Target, ADP-ribose pyrophosphatase from Halobacteriales: MSLPERSRADVEDALADLAAEYGEFETVERETSLPLSAYRSAVERFEAGRVGGASAWLTDGAGAVLLVRRNGGDAWTDPGDTQRPGEALPETAQRAVADQTGLTADLTGVVQARVFEYTPTARDRPAVTVLTVVFAGTAAGDPHPRPDDDAAWWATPPDRVGYEDMRSFPFPSSRT

Starting design, a 63-residue minibinder: MTVKVTFDGPIFLVDIDDDATMRETFKKAMPYIRNFFKMPDLTVDDVREMYESGDMTLEFRPN

The site on the target includes a strand and loop at R30 to P35, the nearby helix bearing R45, strand residues G53 to S55, G80 to T82, R114, F116, Y118 and T132, and the stretch from R160 to D165. Nothing here is measured in an experiment; all structures and binding effects are computed predictions. Each variant puts one mutation into the running best, which is at first the starting design.

Q: Binder F36, in the first helix, packs against target R114, F116 and Y163. After F36L, is the binder predicted to attach better than before?

A: No, far less well. The variant has no reliable pose on the target. Leucine is hydrophobic but smaller and not flat, so the ring itself may matter.

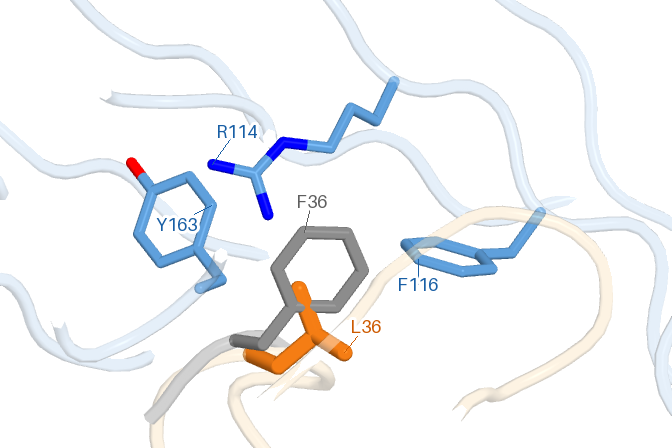
F36L beside target R114, F116 and Y163, with the old side chain gray, the new one orange and target residues blue. Only one of the repeated predictions is pictured each time, with dashes for its possible hydrogen bonds; the text goes by what most predictions agree on, which may be fewer bonds.

Q: Binder L42, in a loop, only grazes target A38. How does L42K rate for predicted binding?

A: Very harmful, most likely. No convincing complex emerges. So light a contact hardly explains this; perhaps the leucine supports the binder's own fold.

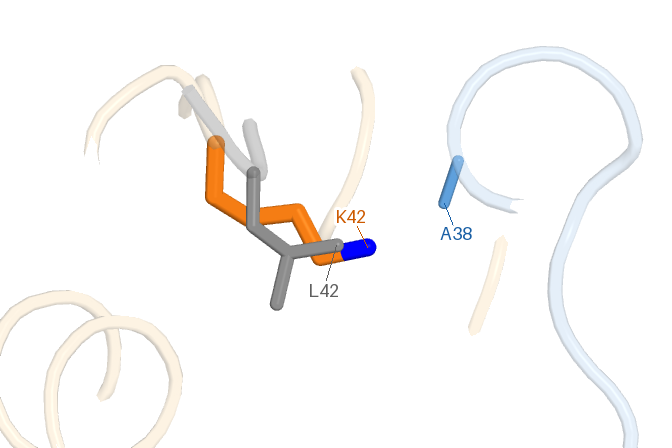
L42K beside target A38.

Q: Binder Y32, in the first helix, hydrogen-bonds to the backbone of target D74 and A75 and rests on A75 and G162. Is Y32N likely to hurt the interaction?

A: No, predicted binding stays about the same, and Y32 is kept. N32 touches only G162, while binder V5 and F7 gain backbone hydrogen bonds with target E29. These may offset the loss.

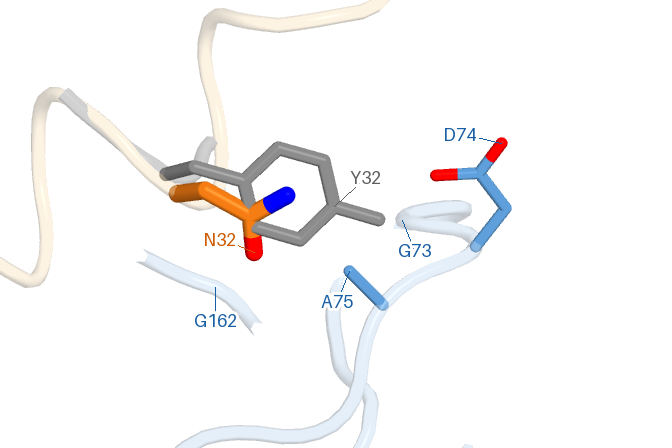
Y32N with target G73, D74, A75 and G162.

Q: F36E puts an acid in place of the binder ring that lies against target R114, F116 and Y163. Is it predicted to be harmful or helpful?

A: Very harmful, apparently. The model cannot place the binder with confidence. Glutamate could in principle pair with R114, but a charge probably suits the aromatic neighbors poorly.

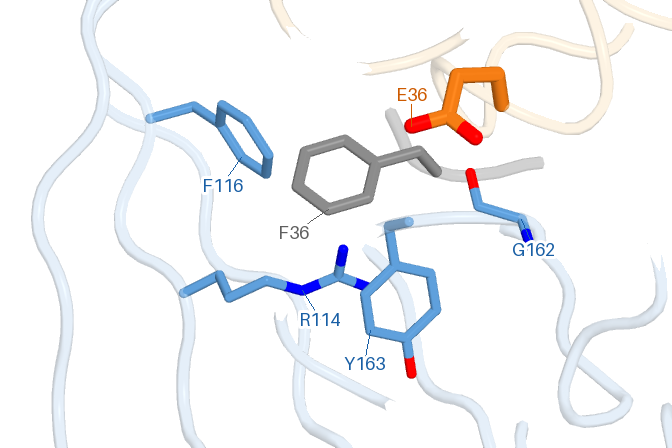
F36E with target R114, F116, G162 and Y163.

Q: Binder F12, in the second strand, lies on target G162 and Y163. Would F12Y be expected to bind more weakly than the running best, or more strongly?

A: Much more weakly, most likely. Y12 touches the same residues, though binder L13 leaves target E164 and binder Y32 leaves G162. The added hydroxyl may crowd a snug spot, but the contacts do not account for so large a drop.

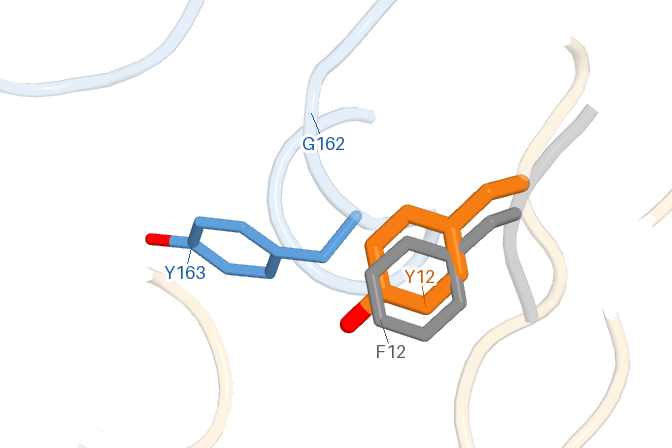
F12Y against target G162 and Y163.

Q: Binder D41, in a loop, forms a salt bridge with target R45. Does D41F improve predicted attachment?

A: No, it makes it far worse. The binder adopts a different pose, with F41 on target G53 to S55, G80 to T82 and T132, largely the patch that binder K38 occupied. The ring may draw the loop out of register once the salt bridge is gone.

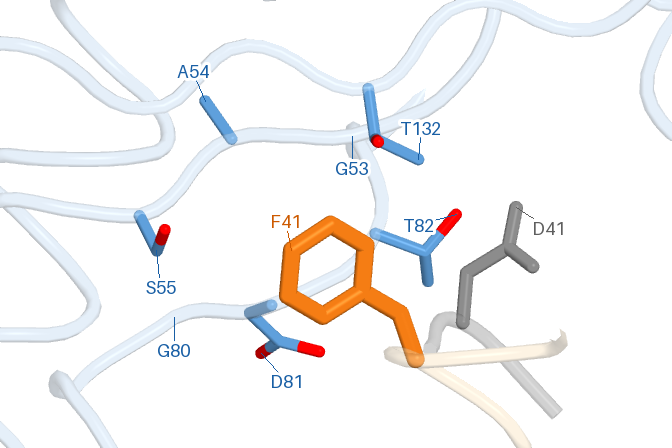
D41F with target G53 to S55, G80 to T82 and T132, the old binder laid onto the new pose.

Q: F12L trades the binder ring on target G162 and Y163 for a smaller, branched side chain. How does it rate in the prediction?

A: Very harmful, most likely. L12 keeps Y163 but not G162, and binder I11 loses its backbone hydrogen bond with target E164. The phenylalanine may help seat this strand.

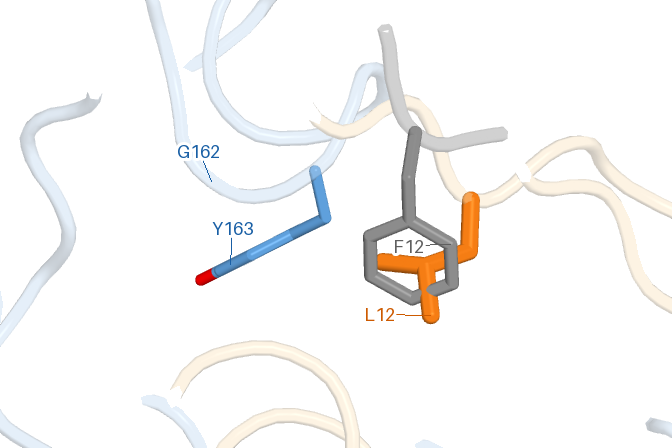
F12L against target G162 and Y163.

Q: Binder K38, in a loop, packs on target G53, A54, G80 to T82 and T132. Its backbone hydrogen-bonds to T82, and its charge lies near the positive R114. Is K38V likely to hurt?

A: No, the modelled interaction is about as before, and K38 stays. V38 packs only on T82 and T132, and its backbone now bonds to target R45. Relief from charge repulsion may be cancelled by poorer coverage of the patch.

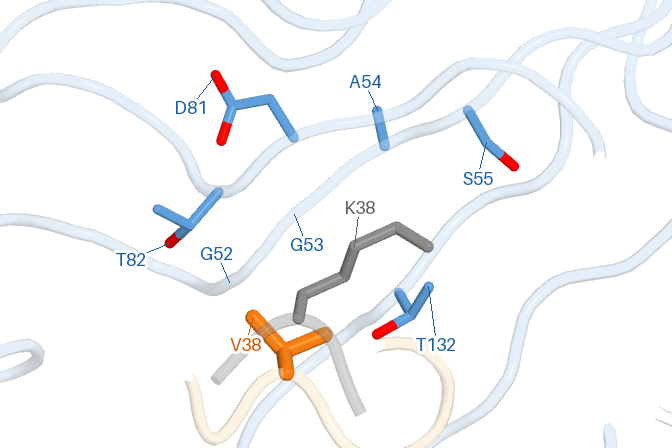
K38V with target G52 to S55, D81, T82 and T132.

Q: F36K replaces the binder ring on target R114, F116 and Y163 with a flexible, positive chain. Is the predicted effect harmful or helpful?

A: Very harmful, apparently. No dependable pose is found. Lysine lacks the flat packing surface and may also be repelled by R114.

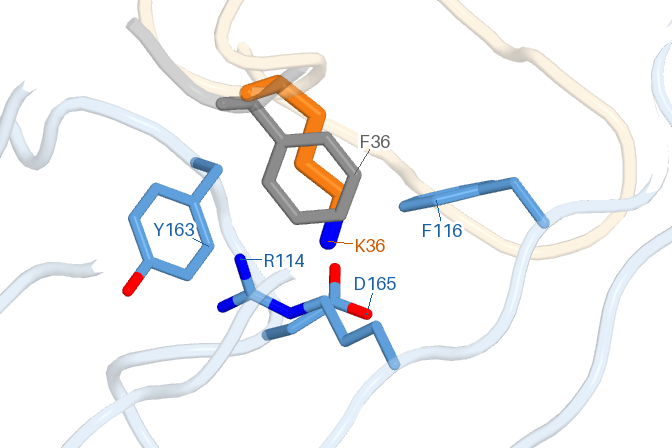
F36K with target R114, F116, Y163 and D165, the variant laid onto the earlier design's pose.

Q: F36P puts proline at that same helical binder position, facing target R114, F116 and Y163. Would predicted binding be weaker or stronger?

A: Far weaker, most likely. The binder's placement is again uncertain. Besides removing the aromatic ring, proline lacks a backbone NH and may distort the helix.

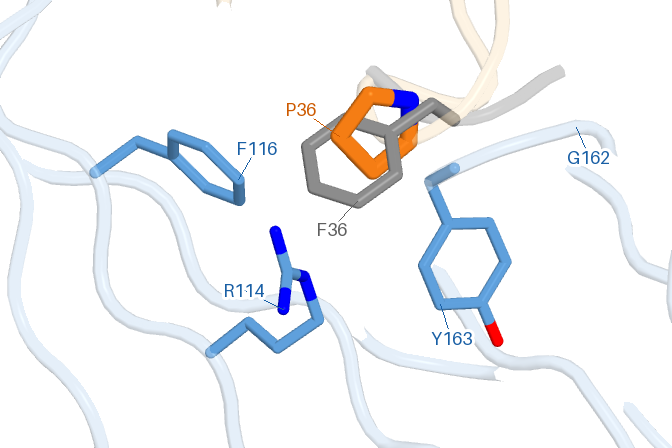
F36P with target R114, F116, G162 and Y163.

Q: Binder D15, in the second strand, forms a salt bridge with target R160 but sits near the like-charged D74. After D15V, is the binder predicted to attach better?

A: No, about as before, so D15 remains. V15 packs against R160. An attraction and a repulsion disappear together and plausibly balance.

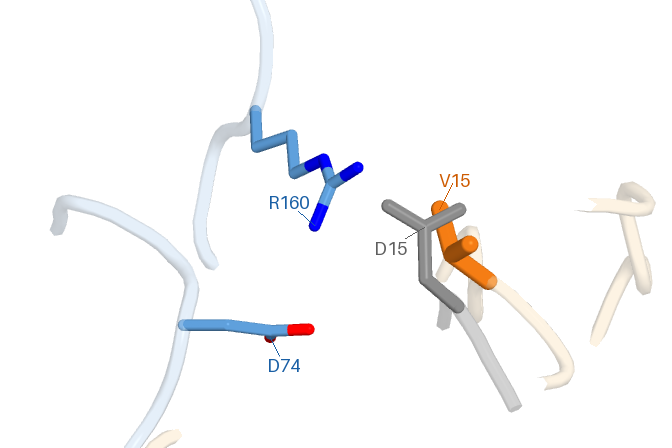
D15V with target D74 and R160.

Q: Binder F37, at the end of the first helix, rests on target F116. How does F37P rate for computed binding?

A: Very harmful, most likely. No trustworthy complex results. The lost aromatic contact, a strained backbone or both could be responsible.

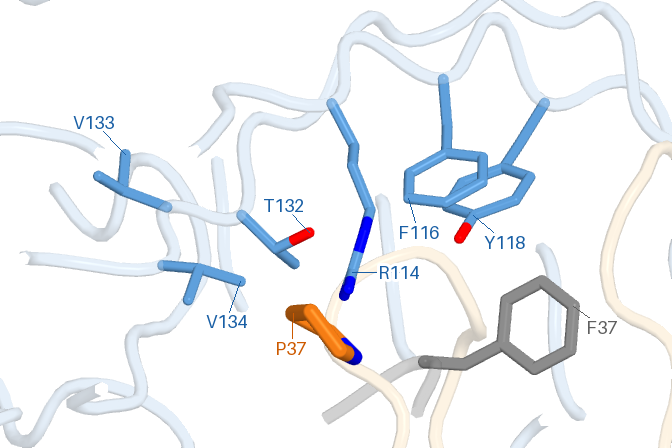
F37P with target R114, F116, Y118 and T132 to V134, the variant laid onto the earlier design's pose.

Q: Binder G9, in a loop, just brushes target R30 and D165. Is G9E likely to hurt the interaction?

A: No, predicted binding is roughly unchanged, and G9 is retained. E9 packs on R30 and forms a salt bridge with it, but binder K28 and Y32 lose their bonds to target D74 and A75. The gain and losses may cancel.

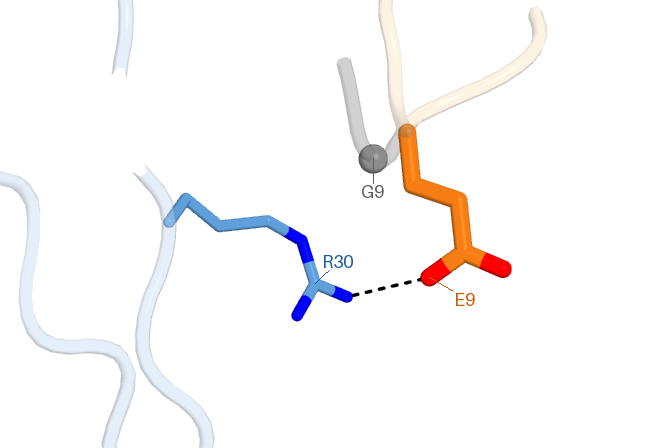
G9E beside target R30.

Q: F36Q offers a neutral amide in place of the binder ring on target R114, F116 and Y163. Is it predicted to be harmful or helpful?

A: Harmful, apparently, though less so than the earlier mutations here. Q36 touches only Y163, which fits the idea that a ring is needed to span this surface. Why glutamine fares better than leucine is unclear.

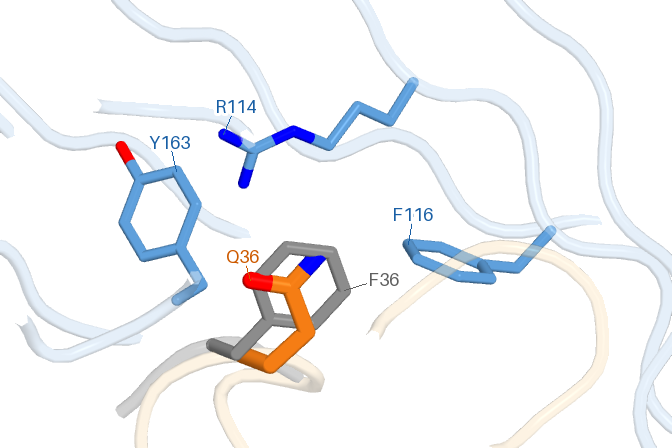
F36Q with target R114, F116 and Y163.

Q: Binder K28, in the first helix, makes a salt bridge with target D74. Would K28M be expected to bind more weakly or more strongly than the running best?

A: Probably neither; the two are roughly equal, and K28 stays. M28 has no lasting contact with the target. The salt bridge seems to add little, as is common where water competes for the charges.

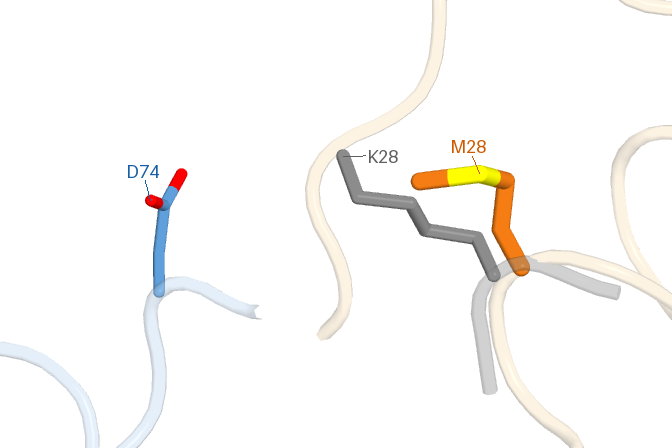
K28M beside target D74.

Q: F12W enlarges the binder ring that lies on target G162 and Y163. Is the binder then predicted to attach better?

A: No, far less well. W12 keeps both contacts and hydrogen-bonds to the G162 backbone, yet binder L13 loses target E164, as it does with F12Y. Since larger and smaller replacements all fare badly, the fit here is probably tight.

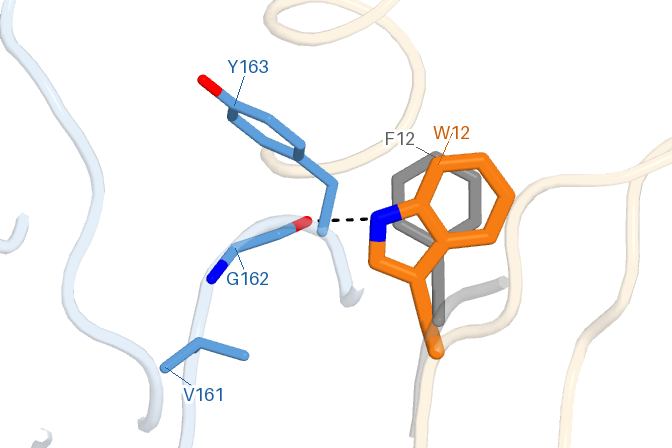
F12W with target V161, G162 and Y163.

Q: Binder K38 covers target G53, A54, G80 to T82 and T132, with its charge close to R114. How does K38F rate for predicted binding?

A: Beneficial, most likely, and this variant becomes the running best. F38 covers nearly the same patch, and its backbone hydrogen-bonds to target R45. Elsewhere, binder D8 gains contacts with target R30 and E31, while binder Y32 loses its hydrogen bonds. Valine also removes the charge without a predicted gain, so the likely advantage is a neutral side chain large enough to cover the patch.

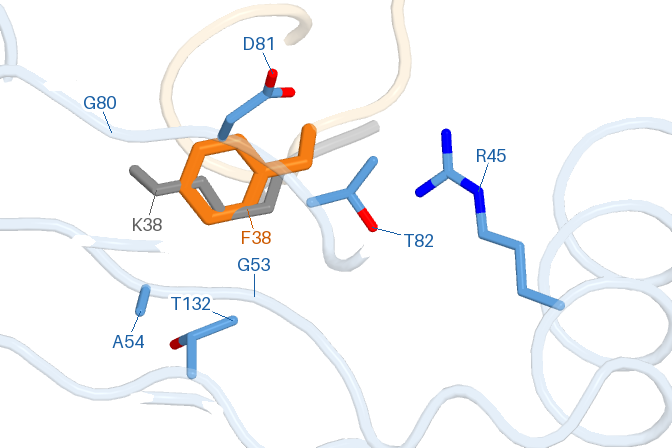
K38F with target R45, G53, A54, G80 to T82 and T132.

Q: In the running best, which now carries K38F, binder P10 in the second strand only skims target D165. Is P10Q likely to hurt the interaction?

A: No, it is predicted to help, and the variant becomes the running best. Q10 packs on target Y163 and D165 and hydrogen-bonds to D165 and to the backbone of E164 and D165. Binder F7 and D8 settle onto target T32, although binder F12 loses G162 and binder F36 loses F116. The amide probably supplies polar contacts that proline cannot.

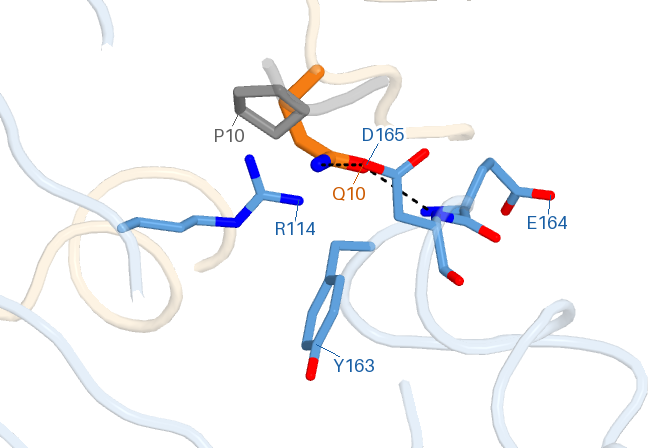
P10Q with target R114, Y163, E164 and D165.

The best design overall carries K38F and P10Q. It has a confidently modelled interface and is predicted to bind far better than the starting design.

Final sequence: MTVKVTFDGQIFLVDIDDDATMRETFKKAMPYIRNFFFMPDLTVDDVREMYESGDMTLEFRPN

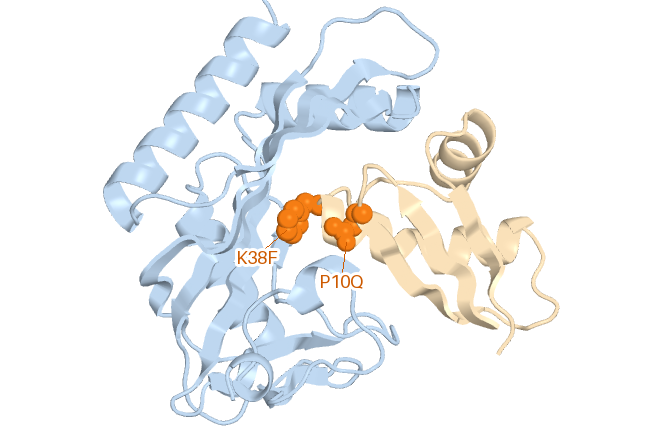
The whole final complex, with the target pale blue, the binder pale orange and the side chains that differ from the start as orange spheres.

For this target, the predictions favor a binder built around phenylalanines: F12 on target Y163, F36 against R114 and Y163, F37 on F116, and F38 over the patch formed by G53, A54, G80 to T82 and T132. They also favor glutamine at binder position 10, hydrogen-bonding to target E164 and D165 beside the backbone bond from binder I11. Binder D41, paired with target R45, and binder L42 are best kept, though each is tested with only one replacement.

Binder positions 9, 15, 28 and 32 appear more tolerant, and adding or removing a salt bridge at the first three makes little predicted difference. The changes to avoid are resizing or hydroxylating the binder's ring at 12, replacing its ring at 36 with an aliphatic, polar or charged side chain, and placing proline at 36 or 37.